Engineer: The target is the bacterial protein HrgC, with this sequence: MAREVFLKNNMGVVKSGYVGFSWTVFFFGCFAPLFRGNFSWFLIMAFVGIVRVIAERLPPEYYASSNGQMWFSIIFIVIHLFFSFTYNKFYTQGLIGKGFYPADNVSELLLKKYRIL

The starting minibinder is: SEEERAFMRFFRVNDQLIRANYELLVLLIRQYVGGEDVAEEIEAQIERVASLQAELREAIRQLEEALQ

The two are predicted to dock like this:
């Protein structure tokens, strides 16, 4: 379950970060970072989808085989679970890399617990 | 076994949802970047994504029960 943390920068901007598994990425895919305004991660996840669409256009004999379809399904489920498990951590680490820091002690403790700090 | 059937349902529905989200993205690109009129297809795909999300929640519930 994702837990909310609060970060601020030297300009006084406060942003929400999250720690833990992202159910929003799990159910909504690339639309989850899009709704948060995180266009970098939206584009990363959308690129994965474009790659899958292009890969499905491979020569019919390769893609038509049950091995080819099963292989693509497995690969993209693993990628999707990877994004679901790690997106919140990477998003919050990205905020820290942009000069954001914990806005309160609870957020600081959560960020240390999840090894983001 | 019941555990295997529940896992296979989870796997199948999860893959279907992943594909449906990408298909929705493609439709949105066609409508708003490509200038195509696919508004009806977008609405139908939104409903399909919502239906698959509900089915996936049920598949997760069944898998949790089967593992008890």
């Amino acid at each position: 379950m994702a837990r909310e943390v609060f970060l601020k920068n030297n300009m006084g901007v406060v942003k929400s970060g999250y720690v833990g598994f992202s159910w929003t990425v799990f159910f909504f895919g690339c639309f989850a970072p899009l709704f948060r305004g995180n266009f970098s991660w939206f584009l990363i996840m959308a690129f994965v989808g474009i790659v899958r669409v292009i890969a499905e256009r491979l020569p019919p004999e390769y893609y038509a085989s049950s091995n080819g379809q099963m292989w693509f399904s497995i690969i993209f489920i693993v990628i999707h679970l990877f994004f679901s498990f790690t997106y919140n951590k990477f998003y919050t680490q990205g905020l820290i890399g942009k000069g954001f820091y914990p806005a309160d002690n609870v957020s600081e403790l959560l960020l240390k617990k999840y090894r983001i700090l | 076994s019941e555990e295997e059937r529940a896992f296979m349902r989870f796997f199948r529905v999860n893959d279907q949802l992943i594909r449906a989200n990408y298909e929705l993205l493609v439709l949105l690109i066609r409508q708003y970047v490509g200038g195509e009129d696919v508004a009806e297809e977008i609405e139908a795909q939104i409903e399909r994504v919502a239906s698959l999300q509900a089915e996936l929640r049920e598949a997760i519930r069944q898998l949790e029960e089967a593992l008890q």

Analyst: Every structure and binding outcome here is a prediction from a modeled interface, not a measurement.

Engineer: The first substitution is binder Gln53 to Glu. The glutamine hydrogen-bonds to the backbone of target Phe27 and rests against Phe27 and Phe28. What happens?

Analyst: The design ranks lower, so the starting sequence remains the parent. No reliable pose emerges, but glutamate cannot donate a hydrogen bond as the amide can, which may be the cause.

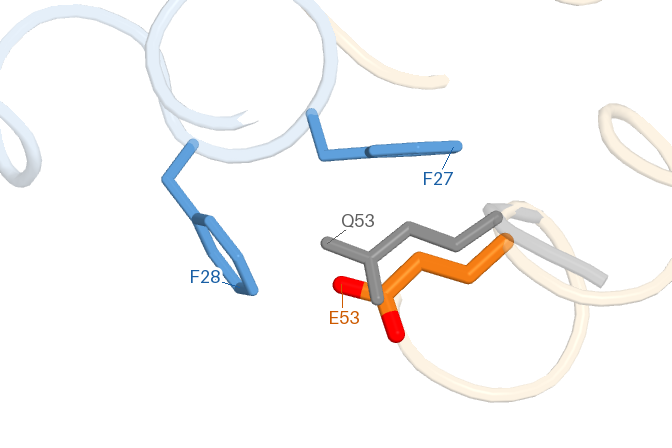
Binder Gln53 to Glu, with the old side chain gray, the new one orange, and target Phe27 and Phe28 blue. Only one of the repeated predictions is pictured each time, with dashes for its possible hydrogen bonds; some don't hold up in repeat predictions, and the text doesn't count them.

Engineer: What about binder Asn21 to Gln with Leu25 to Ser? Asn21 hydrogen-bonds to the target's Phe27 backbone and touches Phe28, while Leu25 meets target Phe31, Phe42 and Ala46.

Analyst: The pair ranks lower, and its placement is uncertain. A longer amide could misalign the bond, and serine offers little nonpolar surface, but the effects cannot be separated.

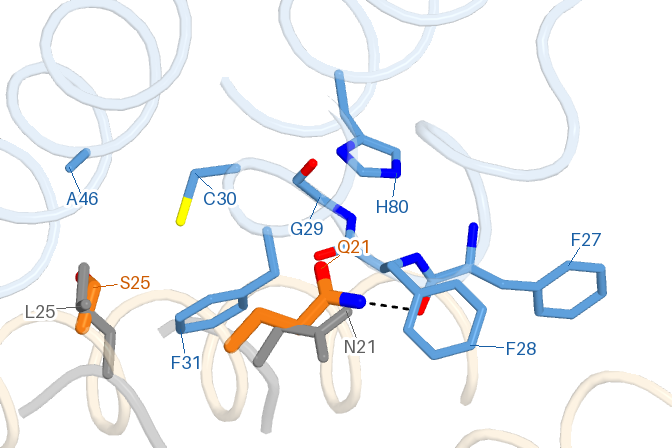
Binder Asn21 to Gln and Leu25 to Ser, near target Phe27, Phe28, Phe31 and Ala46.

Engineer: Binder Arg19 forms a salt bridge with target Glu56 and lies near the like-charged target Arg52. How does Arg19 to Phe fare?

Analyst: It is predicted to bind more weakly. There is no dependable structure, though an aromatic ring plausibly suits this charged patch poorly.

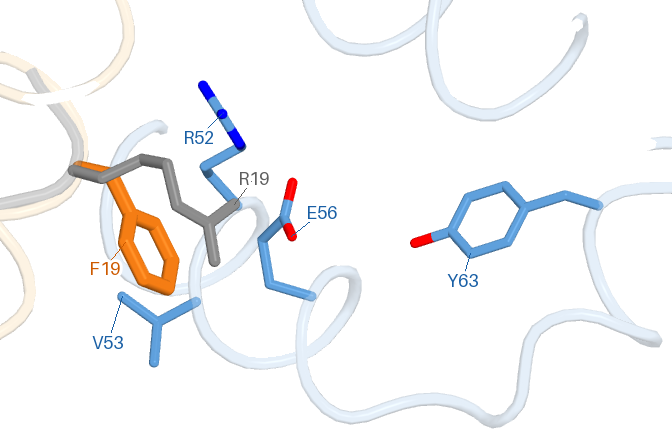
Binder Arg19 to Phe, near target Arg52, Val53, Glu56 and Tyr63.

Engineer: And binder Asn14 to Tyr, where the asparagine touches target Phe26?

Analyst: That design ranks far higher and becomes the parent. Tyr14 keeps target Phe26 and also reaches Ile77 and Leu81, while binder Tyr22 gains packing and a hydrogen bond with target His80. The ring probably fills a hydrophobic space that asparagine is too small to span.

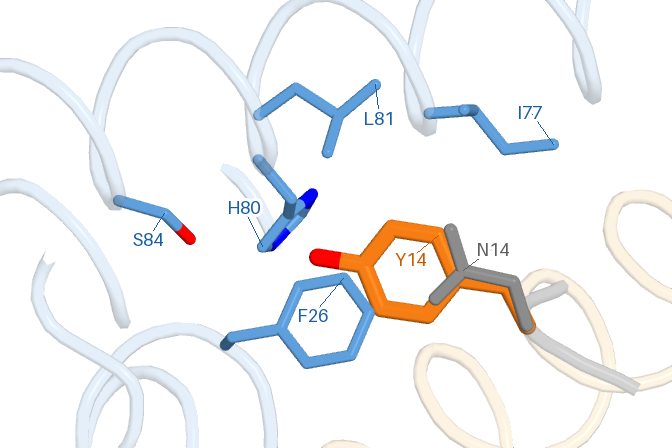
Binder Asn14 to Tyr, near target Phe26, Ile77, His80 and Leu81.

Engineer: Binder Asp37 sits in a loop, without lasting target contact. What does Asp37 to Asn do?

Analyst: The ranking is about level, and the parent keeps Asp37. Asparagine does not engage the target either, so this charge seems unimportant.

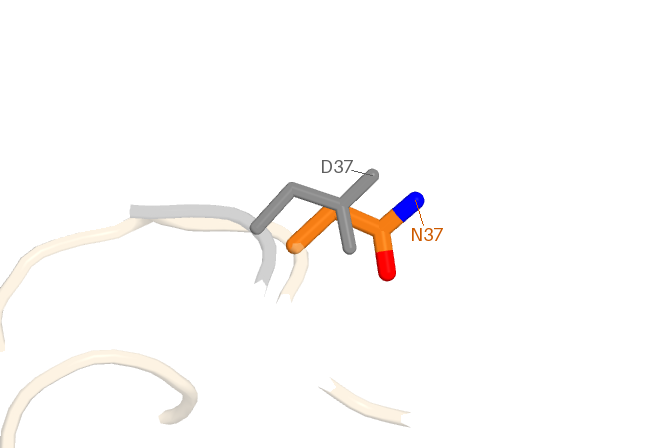
Binder Asp37 to Asn, with no target residue close enough to draw.

Engineer: Next come binder Glu4 to Pro in the first helix and Arg48 to Tyr in the second. Neither original residue steadily touches the target.

Analyst: This design ranks higher, and both substitutions carry forward. The new residues also stay off the interface, so contacts do not explain the gain, and neither can be credited alone.

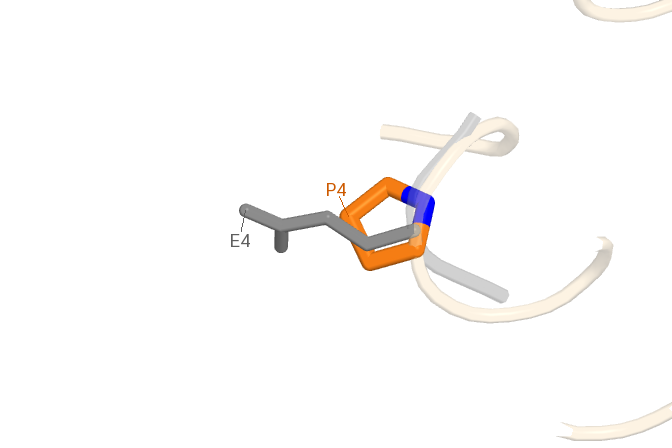
Binder Glu4 to Pro, with no target residue nearby.

Engineer: How does binder Gln53 to Glu do in this parent? The glutamine still touches target Phe27 and Phe28 and bonds to the Phe27 backbone.

Analyst: It ranks far lower. Glu53 retains both packing partners but loses the hydrogen bond, and a new bond from binder Tyr14 to the target's Phe26 backbone does not compensate. The likely cost is replacing a donor with a negative charge beside nonpolar rings.

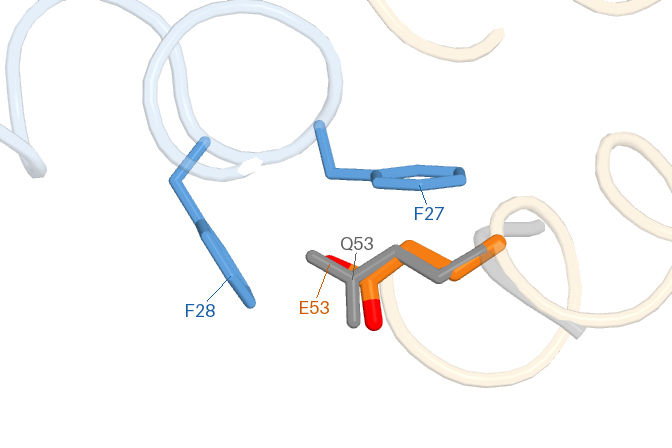
Binder Gln53 to Glu, beside target Phe27 and Phe28.

Engineer: Consider binder Asp15 to Glu with Leu25 to Phe. Asp15 has a salt bridge to target Arg52 and a hydrogen bond to Ser73. Leu25 nestles against target Phe31, Phe42 and Ala46.

Analyst: Predicted binding is far weaker, with no trustworthy pose. Both side chains grow and might overfill their sites, but either could be responsible.

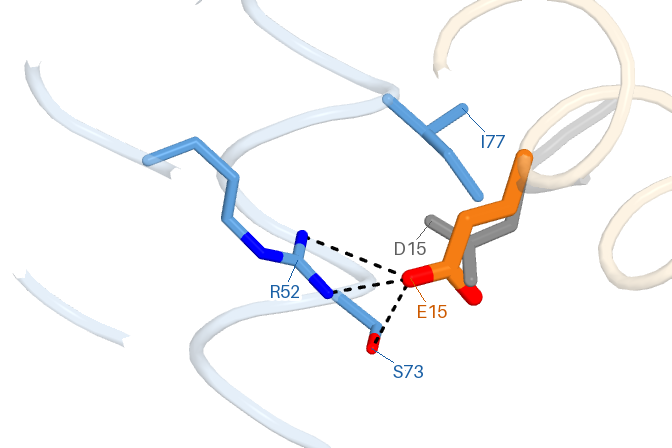
Binder Asp15 to Glu, near target Arg52, Ser73 and Ile77.

Engineer: What of binder Arg19 to Lys? The arginine pairs with target Glu56 and leans on Arg52.

Analyst: It ranks about the same, so Arg19 stays. Lysine remains against target Arg52 but loses the salt bridge. Given the phenylalanine result, a flexible, charged side chain may matter more than that particular pairing.

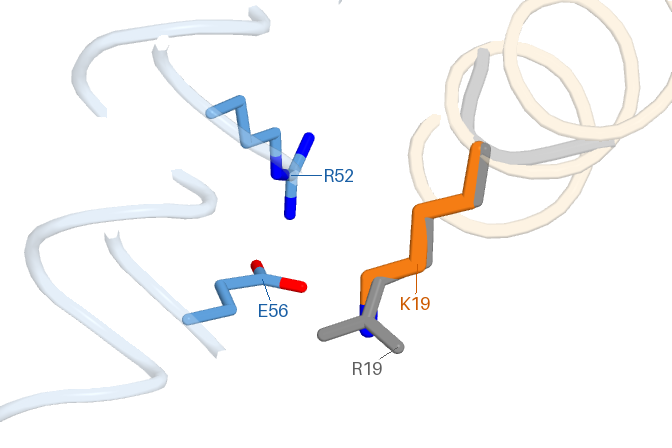
Binder Arg19 to Lys, beside target Arg52 and Glu56.

Engineer: Now take binder Leu17 to Gln with Gln53 to Arg. Both original residues touch target Phe27, and Gln53 also bonds to its backbone and meets target Phe28.

Analyst: Together they rank lower. Gln17 keeps the Phe27 contact and adds a backbone hydrogen bond, while Arg53 touches both rings but loses its bond. That loss echoes Glu53 and may contribute, although removing the hydrophobic leucine could too.

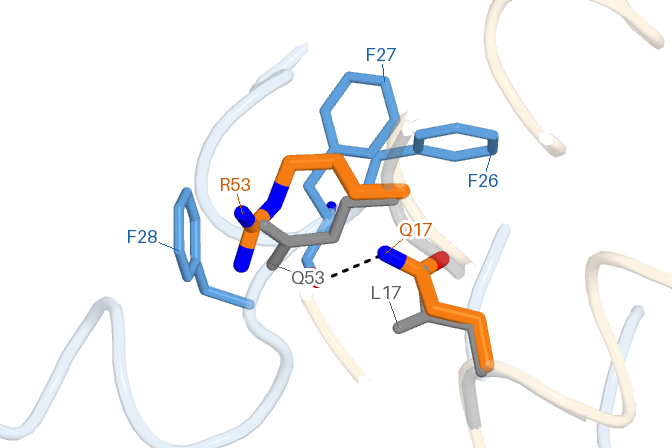
Binder Gln53 to Arg and Leu17 to Gln, near target Phe26, Phe27 and Phe28.

Engineer: Binder Tyr22 hydrogen-bonds to target His80 and the backbones of Met45 and Gly49, and lies against Gly49 and His80. What follows from Tyr22 to Phe?

Analyst: The design is predicted to bind more tightly and becomes the parent. Those hydrogen bonds disappear, and Phe22 settles against target Gly49, Ile50 and Val53, while binder Tyr14 picks up His80. Perhaps the tyrosine's bonds do not repay the cost of taking its hydroxyl out of water.

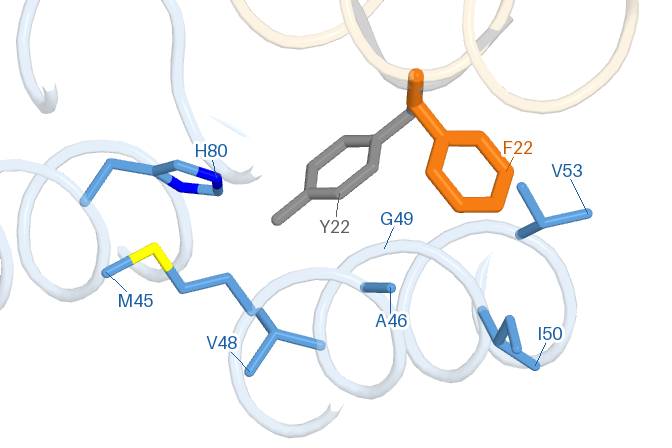
Binder Tyr22 to Phe, near target Met45, Gly49, Ile50, Val53 and His80.

Engineer: And binder Leu25 to Tyr? The leucine now touches target Phe31 and Phe42.

Analyst: That ranks lower. Tyr25 contacts target Phe42 and Ala46 but gives up Phe31, suggesting that a bulkier, more polar side chain fits less well between the rings.

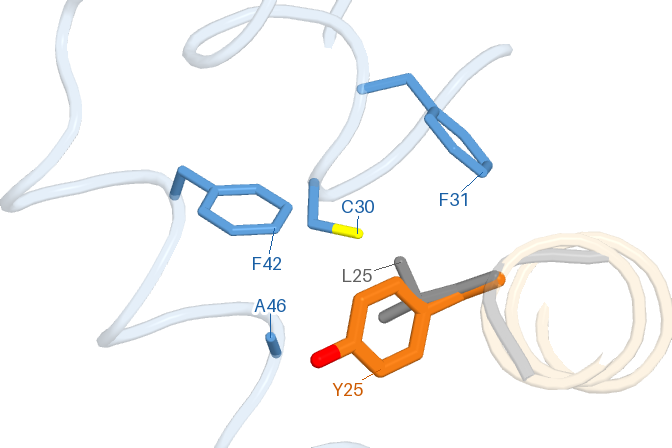
Binder Leu25 to Tyr, near target Phe31, Phe42 and Ala46.

Engineer: Binder Asn21 still bonds to the target's Phe27 backbone and touches Phe28. How about Asn21 to Val?

Analyst: The design ranks far below the parent. Valine touches target Phe31 instead, and both original contacts vanish. Its side chain cannot hydrogen-bond, so it probably leaves a buried backbone group without a partner.

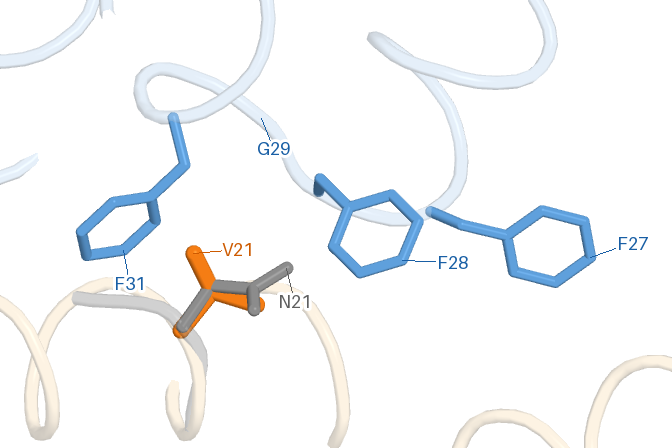
Binder Asn21 to Val, near target Phe27, Phe28, Gly29 and Phe31.

Engineer: What does binder Asp15 to Gln do, where the aspartate pairs with target Arg52 and bonds to Ser73?

Analyst: It is predicted to bind far more weakly, and no clear binding arrangement emerges. Neutral glutamine cannot form the salt bridge, which points to charge, though its extra length may also matter.

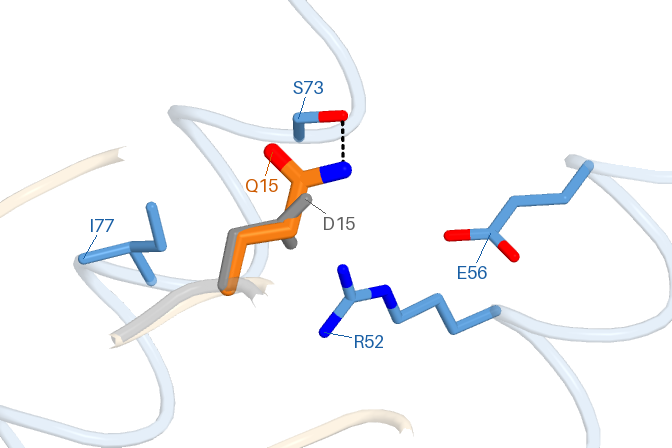
Binder Asp15 to Gln, near target Arg52, Glu56, Ser73 and Ile77.

Engineer: Binder Phe22 covers target Gly49, Ile50 and Val53. What happens with Phe22 to Ser?

Analyst: The ranking hardly moves, and the parent keeps Phe22. Serine touches only target Gly49. Binder Leu25 trades target Phe31 for Ile50, binder Tyr14 loses target His80, and binder Asn21 loses target Phe28. The contacts do not explain the tie, but the ring appears dispensable, so the earlier gain may owe more to removing tyrosine than to adding phenylalanine.

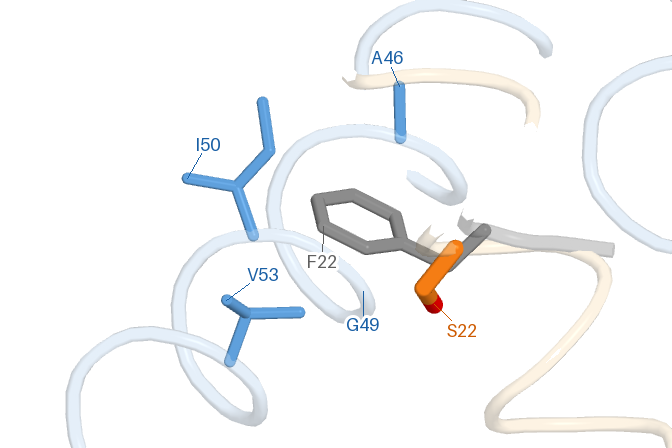
Binder Phe22 to Ser, near target Ala46, Gly49, Ile50 and Val53.

Engineer: How does binder Ile18 to Lys fare? The isoleucine sits against target Ile77 and His80.

Analyst: It ranks far lower. Lys18 keeps target His80 and bonds to the backbones of Val25 and Phe26, but loses Ile77. Binder Asp15 also loses its bond to target Ser73, and binder Arg19 and Ile60 lose packing with target Arg52 and Trp23, respectively. Burying a charge here probably costs more than the new bonds return.

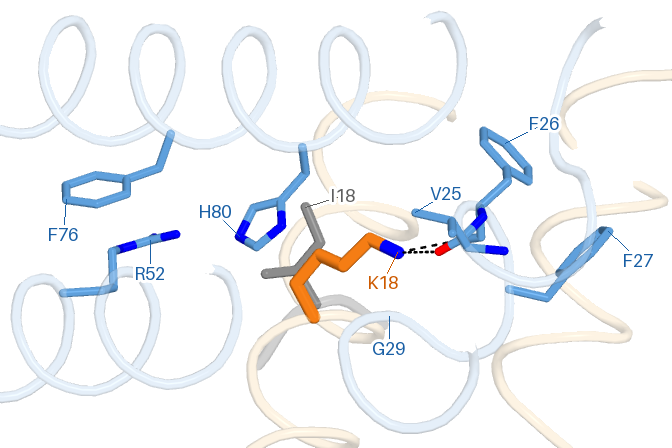
Binder Ile18 to Lys, near target Val25, Phe26, Arg52 and His80.

Engineer: And binder Tyr14 to Asn? The tyrosine touches target Phe26, Ile77, His80 and Leu81.

Analyst: The reversal ranks far lower and yields no convincing pose. This agrees with the earlier gain and supports the idea that the ring anchors the binder across that hydrophobic patch.

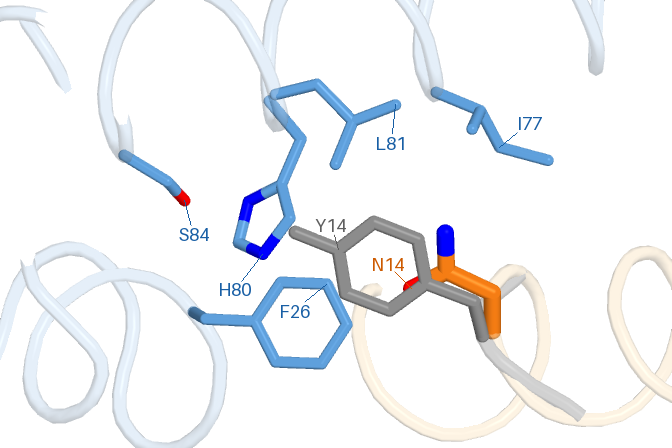
Binder Tyr14 to Asn, near target Phe26, Ile77, His80 and Leu81.

Engineer: Which design is best overall?

Analyst: The one carrying Glu4 to Pro, Asn14 to Tyr, Tyr22 to Phe and Arg48 to Tyr. It ranks far higher than the start, and its interface is predicted with confidence.

Its sequence is: SEEPRAFMRFFRVYDQLIRANFELLVLLIRQYVGGEDVAEEIEAQIEYVASLQAELREAIRQLEEALQ

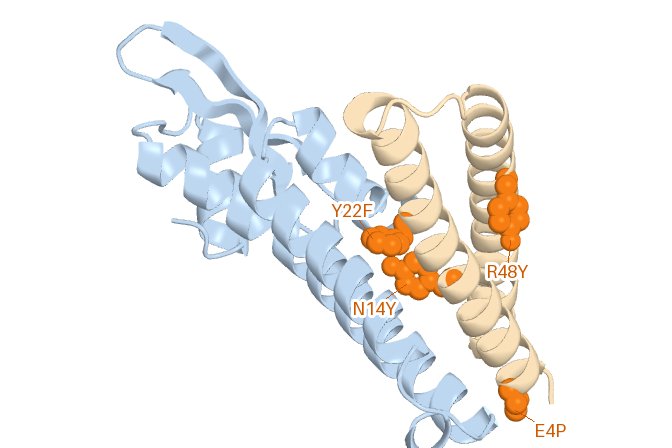
The final complex, with the target pale blue, the binder pale orange, and side chains that differ from the start as orange spheres.

Engineer: So what does this target want from a binder?

Analyst: The predictions favor a hydrophobic face with a few precisely placed polar groups. On the binder, that means a large aromatic like Tyr14 between target Phe26, Ile77 and Leu81, a nonpolar Ile18 against target Ile77 and His80, and a leucine-sized residue at 25 beside target Phe31 and Phe42. Binder Phe10, Phe11, Leu17, Leu24, Leu28, Leu56, Arg57 and Ile60 complete the modeled face, though no design isolates their contributions.

The favored polar groups are the binder amides Asn21 and Gln53, both bonding to the target's Phe27 backbone, and the acidic binder Asp15, facing target Arg52 and Ser73. There is more freedom at binder position 19, which accepts Arg or Lys, and at 22, where Phe outranks Tyr and Ser does about as well as Phe.

The predictions disfavor Asn at 14, Gln at 15, Lys at 18, Phe at 19, Val at 21, Tyr at 25 and Glu at 53. Extra hydrogen bonds alone do not ensure a higher ranking, particularly when they bring a charge into the hydrophobic face.